The target was a bacterial ABM domain-containing protein: MEERITIACYKPKSGKAEALRQLMKTHLPTLKEQKLVTERASIMMEAKDGTILEVFEWKSQAAIDQAHSNPAVLKMWEKFGEVCEYIPIGKVEEAADLFSGFTPFI

The starting binder was a nanobody, numbered sequentially along its chain: QVQLVESGGALVQPGGSLRLSCAASGFPLSRGWTRWYRQAPGKEREWVAGMSDRRGTTSYEDSVKGRFTISRDDARNTVYLQMNSLKPEDTAVYYCNVFGNNFYWGQGTQVTVSS

Computed backbone of the complex, before any changes:
Amino acid sequence: MEERITIACYKPKSGKAEALRQLMKTHLPTLKEQKLVTERASIMMEAKDGTILEVFEWKSQAAIDQAHSNPAVLKMWEKFGEVCEYIPIGKVEEAADLFSGFTPFI
Amino acid sequence: QVQLVESGGALVQPGGSLRLSCAASGFPLSRGWTRWYRQAPGKEREWVAGMSDRRGTTSYEDSVKGRFTISRDDARNTVYLQMNSLKPEDTAVYYCNVFGNNFYWGQGTQVTVSS
């Protein structure tokens, strides 16, 4: 099986939560435009500390690798770097609950 | 605190070679995506070469393929860019970049290719 599902966690920097929310709306569309992800819809959610979680499906490991050298994707990810940090899902407080619950992000 | 320090930039003749180094502290390079960028006078910074996390998969911008080689020494937490067959159009400030929990940049090192 070539497809890879990623859980990405974006912790907003101080004062940048709204900027992050706006950027999140561009993330999967940009990856789709670059033909790096499948047609599967992403699921986005918000933790109580404002961290946004995104579950989405890459076409393959090769597509993940290509994203890290794709100019359009890198330009987008540099903007994310101005407004958030990437953290492991294990550092999201809700991830320690038996059943993790999050607010839907739309 | 993450720090990236580039070195190795110099003036070289066309056809010459250079090896750039980027020593990292505060973040293990094998756990992030390491890149070299360059910026020529009056131009935007552009991606040149990259290396993935533990897998070490490399990639290159078309104009440098076959001439440049990125490598990493995990024990020294250092990434290198071996630059061969240098051309005047390779003249730029070269920057080390790490994509880990955030984007981190070095100060850059000047490479000048001139006869």
């Amino acid at each position: 099986m070539e497809e890879r599902i990623t859980i990405a966690c974006y912790k907003p920097k101080s004062g940048k939560a709204e900027a992050l929310r706006q950027l999140m709306k561009t993330h999967l569309p940009t990856l789709k435009e670059q033909k790096l992800v499948t047609e599967r819809a992403s699921i986005m959610m918000e933790a109580k500390d404002g961290t946004i979680l995104e579950v989405f499906e890459w076409k393959s490991q090769a597509a993940i690798d290509q994203a890290h050298s794709n100019p359009a994707v890198l330009k987008m990810w540099e903007k994310f770097g101005e407004v958030c940090e990437y953290i492991p899902i294990g550092k999201v407080e809700e991830a320690a609950d038996l059943f993790s619950g999050f607010t839907p992000f739309i | 605190q993450v720090q990236l320090v580039e070195s190795g930039g110099a003036l070289v003749q066309p056809g010459g070679s250079l090896r750039l180094s980027c020593a990292a502290s505060g973040f293990p390079l094998s756990r992030g995506w390491t890149r070299w960028y360059r910026q020529a006078p009056g131009k935007e910074r552009e991606w040149v070469a990259g290396m993935s996390d533990r897998r070490g998969t490399t990639s290159y911008e078309d104009s440098v393929k076959g001439r440049f080689t990125i490598s990493r020494d995990d024990a020294r937490n250092t990434v290198y860019l071996q630059m061969n067959s240098l051309k005047p159009e390779d003249t730029a400030v070269y920057y080390c970049n790490v994509f880990g929990n955030n984007f981190y940049w070095g100060q850059g090192t000047q490479v000048t290719v001139s006869s």

All structures and effects on binding described here were computed, and none was measured in an experiment.

The first variant, R35W in the binder's CDR1, ranked worse than the starting design. Arg35 had made hydrogen bonds to target His68, including its backbone. With tryptophan there, no reliable pose emerged, so the arginine was kept.

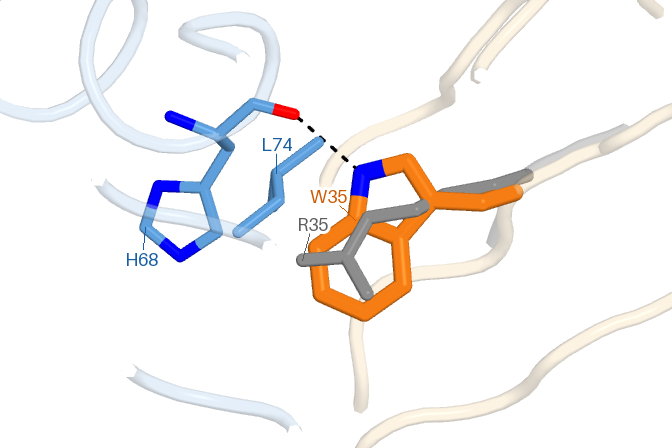
R35W beside target His68 and Leu74, with the old side chain gray, the new one orange and target residues blue. Each close-up shows one of several predicted models, with close polar atoms joined by dashes; the text follows the consensus of the predictions, so the two can differ.

R35W/T57L/F103M outperformed the starting design in silico and became the parent, the design on which further swaps were made. Here Trp35 kept the hydrogen bond to the backbone of target His68 and packed against His68 and Leu74. In CDR2, Leu57 only grazed target Asp65, as threonine had. In CDR3, Met103 lay against target Glu78 and Gly81, whereas phenylalanine had met Trp77 and Glu78.

Elsewhere, binder Asn102 gained a hydrogen bond to target Lys13 and binder Trp105 reached Glu78, while Arg55 lost touch with target Gln61 and Phe99 with His68. No single swap can take the credit, but the value of Trp35 evidently depended on its companions.

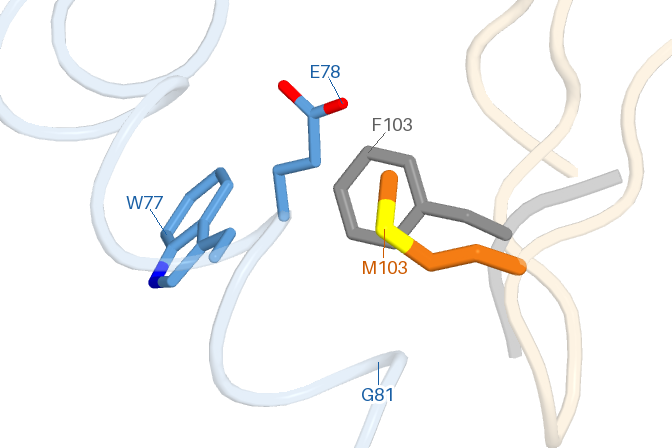
F103M with target Trp77, Glu78 and Gly81.

With R55S/M103F, computed binding fell sharply. The parent's Arg55, in CDR2, formed a salt bridge with target Asp65, which a short, neutral serine cannot make. Position 103 also traded a flexible chain for a rigid ring. The variant had no dependable pose, and either swap could have been responsible.

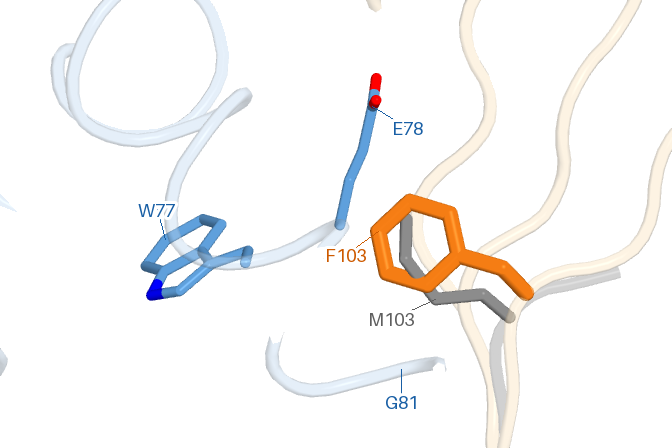
M103F near target Trp77, Glu78 and Gly81.

R55S/F99S also ranked far worse, and its placement on the target was uncertain. Besides giving up the salt bridge, it removed the CDR3 ring that packed against target Trp77 and Tyr86. Serine is probably too small and polar to cover those aromatic side chains, although its effect was not isolated.

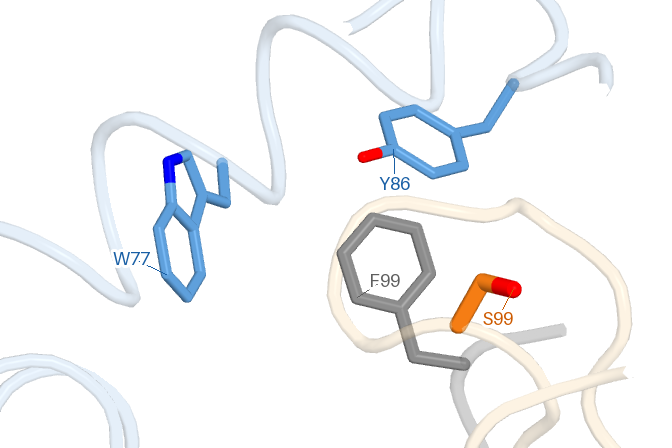
F99S with target Trp77 and Tyr86.

The single CDR1 swap W33K underperformed the parent badly in silico. Trp33 had rested against target Asp65 and His68. Lysine could in principle pair with the aspartate, but no credible pose was found, suggesting that the broad ring mattered more than an added charge.

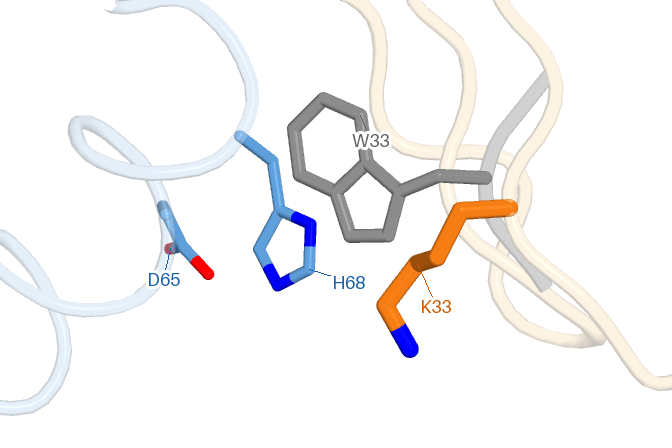
W33K beside target Asp65 and His68.

Computed binding went up with S59G in CDR2, and this variant became the parent. Glycine, like serine, only brushed target Ser69. The gains came nearby: the binder's framework Trp47 now packed on target Pro71, and Leu57 on Asp65. Removing a side chain may have let its neighbours settle closer.

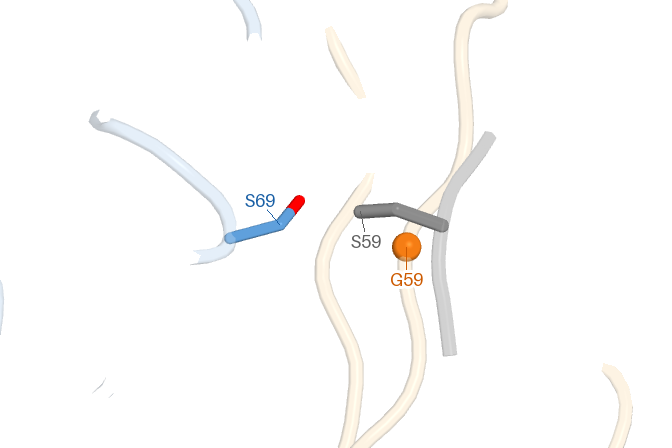
S59G next to target Ser69.

R55Y/F99M/N102D ranked far below the new parent and gave no trustworthy pose. It altered three contacts at once: binder Arg55 with target Asp65, Phe99 with Tyr86, and Asn102 with Lys13. Aspartate might have suited the lysine, but tyrosine could not replace the positive charge at 55. The individual effects remained unresolved.

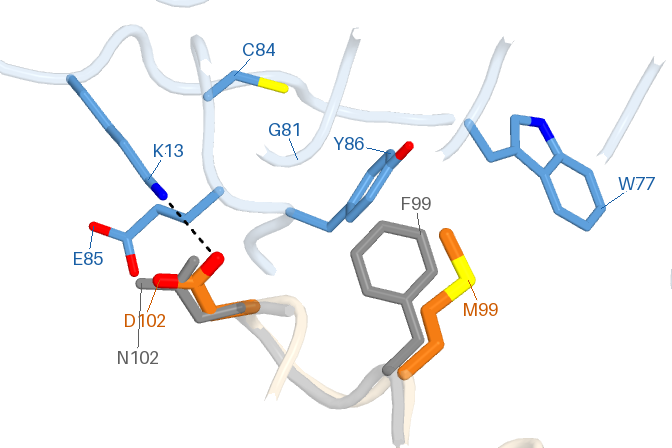
N102D and F99M among target Lys13, Trp77, Glu85 and Tyr86.

Restoring two starting residues with W35R/M103F sent computed binding steeply down. In the parent, Trp35 both hydrogen-bonded and packed at target His68 and reached Leu74, while Met103 spanned Trp77, Glu78 and Gly81. The reverted design had no convincing pose, which suggested that at least one of these two residues had become important.

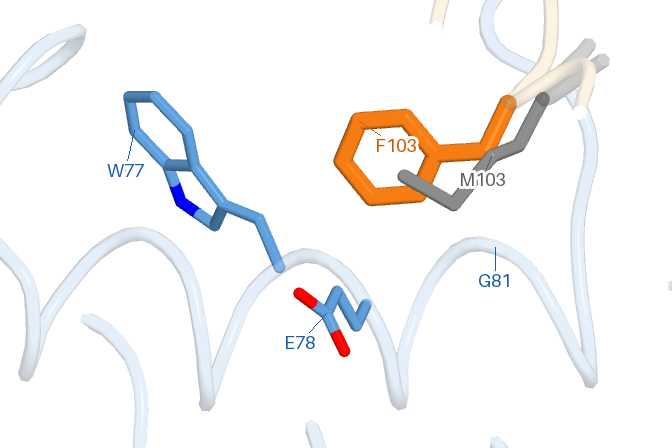
M103F alongside target Trp77, Glu78 and Gly81.

L57N/N101K underperformed by a wide margin in silico. Leu57 had packed on target Asp65, while Asn101 in CDR3 hydrogen-bonded to Glu85 and paired backbone to backbone with Tyr86 on a target strand. Lysine might seem a natural partner for the glutamate, but its length may have disturbed that close pairing. With two swaps and no settled pose, this was only a possibility.

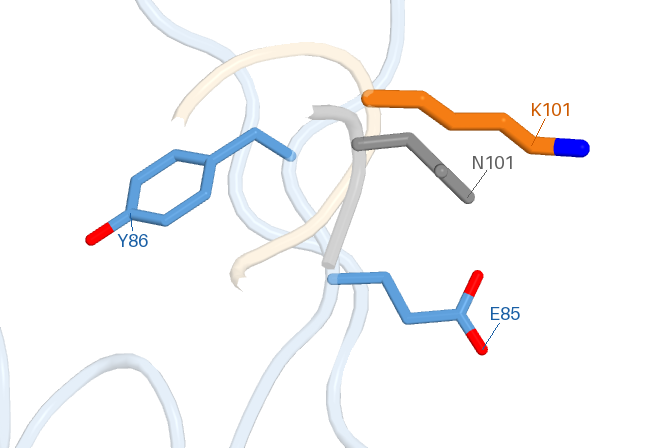
N101K with target Glu85 and Tyr86.

For R55K/F99S/N102L, the ranking was again far worse and the pose unreliable. Lysine kept the charge facing target Asp65, but serine removed the ring against Tyr86, and a leucine side chain cannot hydrogen-bond to Lys13 as asparagine had. Any of the three could have contributed.

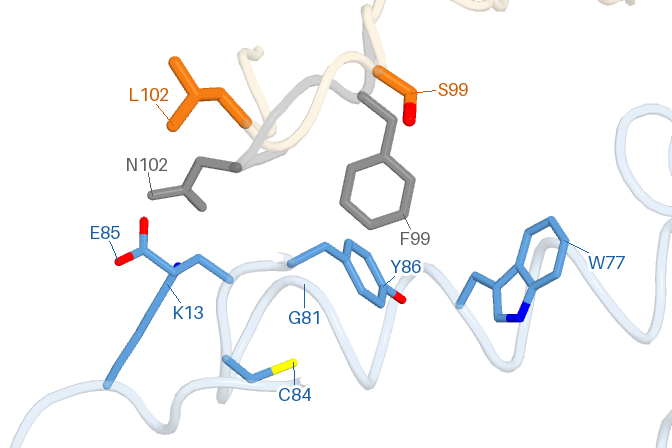
N102L and F99S among target Lys13, Trp77, Glu85 and Tyr86.

R55K alone lowered computed binding greatly. Despite the conserved charge, the variant could not be placed with confidence. Arginine reaches farther than lysine, and its flat guanidinium group can offer a carboxylate two hydrogen bonds, so the salt bridge to target Asp65 probably depended on geometry as well as charge.

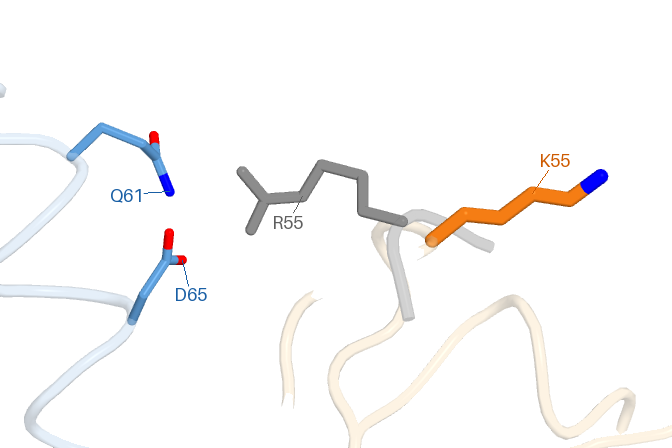
R55K near target Gln61 and Asp65.

W33S/N102D/M103Y ranked far worse than the parent. It stripped the ring from target Asp65 and His68, put a charge on the partner of Lys13, and introduced a bulky aromatic where methionine had fitted along Trp77, Glu78 and Gly81. No reliable pose remained. Losing Trp33 may have been enough, given the result with W33K.

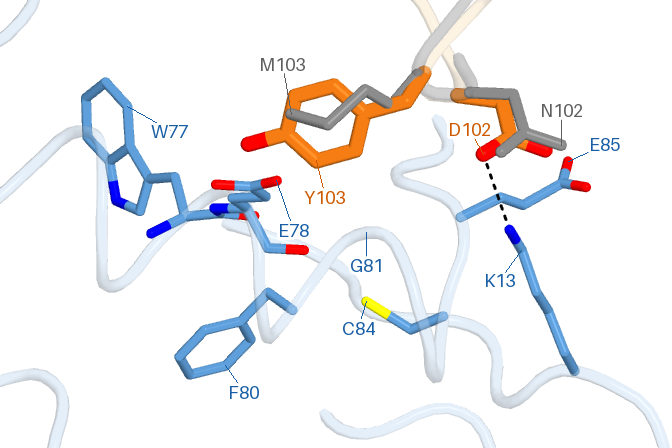
M103Y and N102D with target Lys13, Trp77, Glu78 and Gly81.

P28T in CDR1 outperformed the parent in silico and was carried forward. Neither proline nor threonine made a lasting contact with the target, so the contacts did not explain the gain. A change in the loop's flexibility is one possibility.

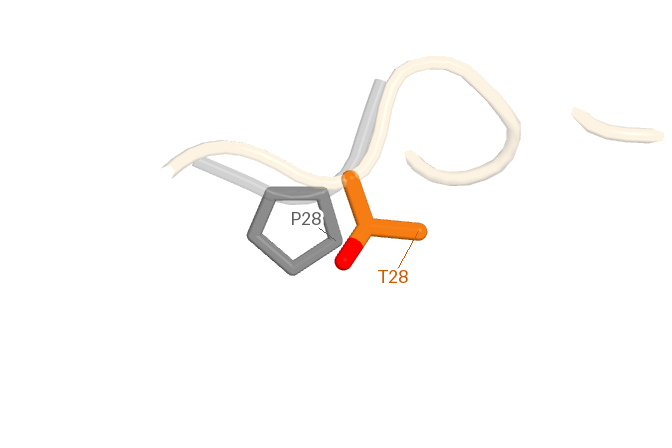
P28T, with no target residue close enough to be drawn.

R31K/F99M ranked better still and became the parent. Position 31 in CDR1 had no persistent target contact with either residue. Met99 packed on target Trp77 and Tyr86, just as phenylalanine had in the parent, showing that a flexible hydrophobic chain could fill this site. The unchanged contacts did not reveal which swap helped.

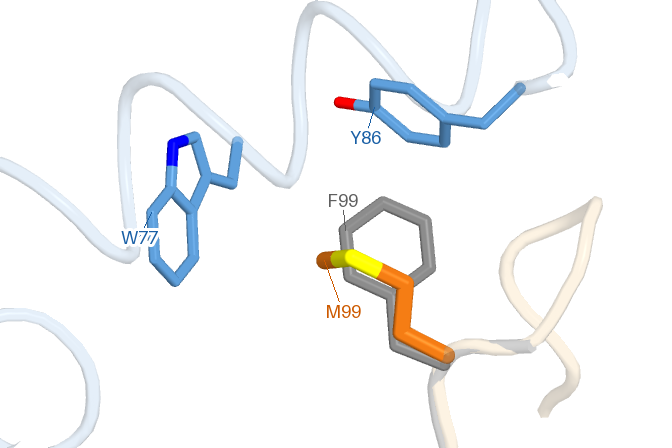
F99M against target Trp77 and Tyr86.

Computed binding dropped heavily with W33K/R55W, which yielded no dependable pose. Both replaced residues had touched target Asp65, one by packing and one through a salt bridge. The variant still offered a ring and a positive charge, but in exchanged positions, where they apparently could not do the same jobs.

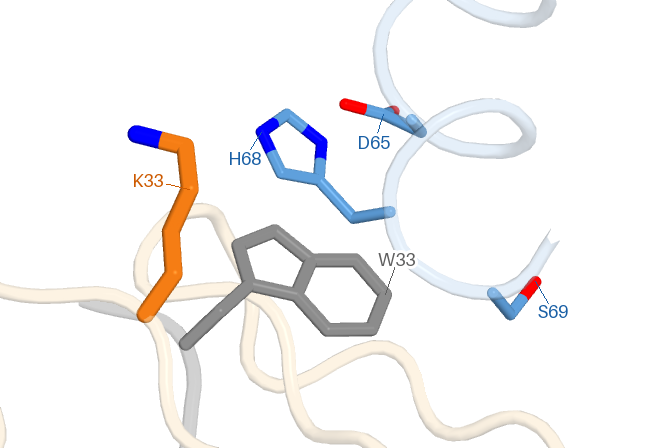
W33K with target Asp65, His68 and Ser69.

L57P/G59L/M103S underperformed severely in silico, leaving the pose uncertain. Proline replaced the leucine against target Asp65 and could have strained CDR2. Leucine added bulk beside target Ser69, and serine shortened the side chain lying on Glu78 and Gly81. All three were plausible liabilities, but they could not be separated.

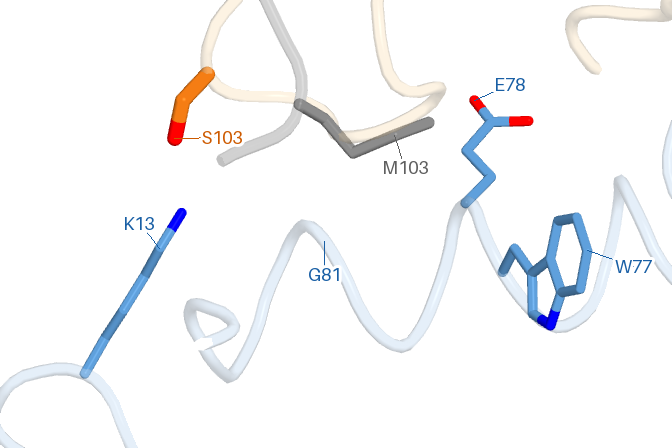
M103S, laid onto the parent's pose, with target Lys13, Trp77, Glu78 and Gly81.

Even the conservative W33F ranked far worse. Phenylalanine still packed on target His68 but lost the contact with Asp65. Together with the lysine and serine variants, this suggested that the site needed the full span of tryptophan's double ring.

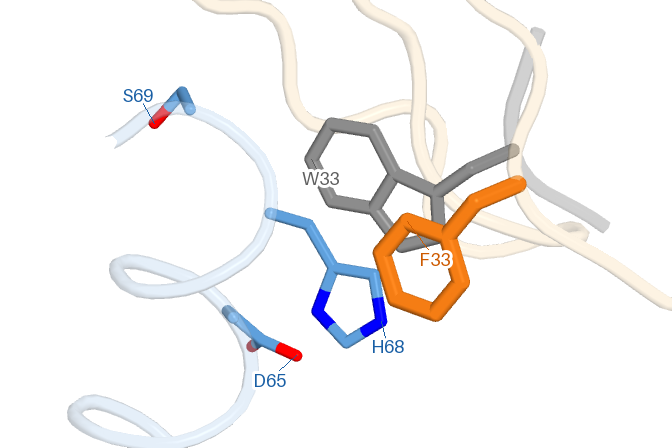
W33F beside target Asp65, His68 and Ser69.

With G59T, computed binding went down, and the parent was retained. Threonine packed on target Ser69, which glycine had scarcely reached, but binder Trp47 lost its contact with Pro71. That contact had appeared when Ser59 became glycine, so a side chain here probably hindered a more useful fit next door.

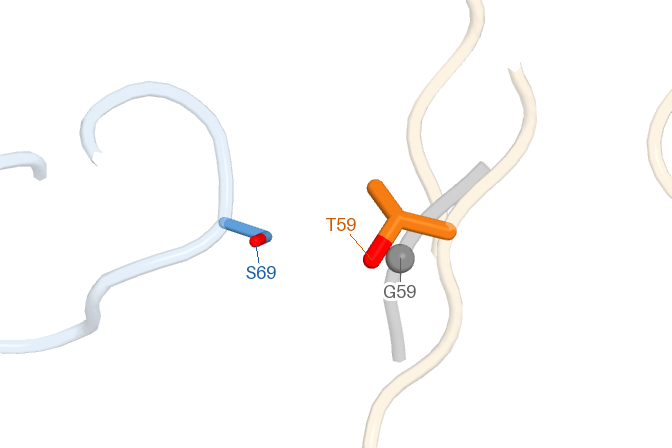
G59T next to target Ser69.

The best design overall carried P28T/R31K/R35W/T57L/S59G/F99M/F103M. It ranked far better than the start and had a confidently predicted interface.

Its sequence was: QVQLVESGGALVQPGGSLRLSCAASGFTLSKGWTWWYRQAPGKEREWVAGMSDRRGLTGYEDSVKGRFTISRDDARNTVYLQMNSLKPEDTAVYYCNVMGNNMYWGQGTQVTVSS

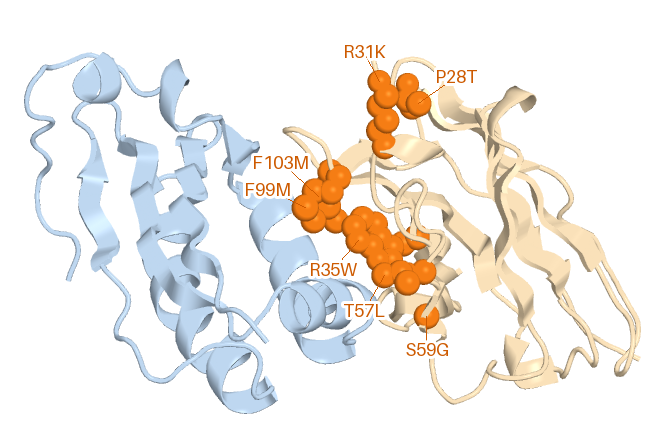
The whole final complex, with the target pale blue, the binder pale orange and the side chains that differ from the start as orange spheres.

On the target's helical surface, the predictions favored large binder side chains around Asp65 and His68: Trp33 spanning both, Arg55 forming the salt bridge to Asp65, and Leu57 packing alongside. Trp35 suited target His68 and Leu74, though it helped only in combination with other swaps. Glycine at 59 appeared to leave room for binder Trp47 to cover target Ser69, Pro71 and Leu74.

In CDR3, the predictions favored hydrophobic side chains, with Met99 on target Trp77 and Tyr86 and Met103 on Glu78 and Gly81. Asn101 and Asn102 supplied hydrogen bonds to target Glu85, the Tyr86 backbone and Lys13, although neither was varied alone. The binder's framework also engaged target Glu78, through a salt bridge from Arg45 and packing by Trp105.

The clearest things to avoid were a smaller residue at binder position 33, the loss of arginine at 55 even to lysine, and added bulk at 59. Serine at 99 and a return to an aromatic at 103 were disfavored less certainly, since they came only with other swaps. Throughout, computed binding seemed to depend on the shape and reach of a side chain as well as its charge.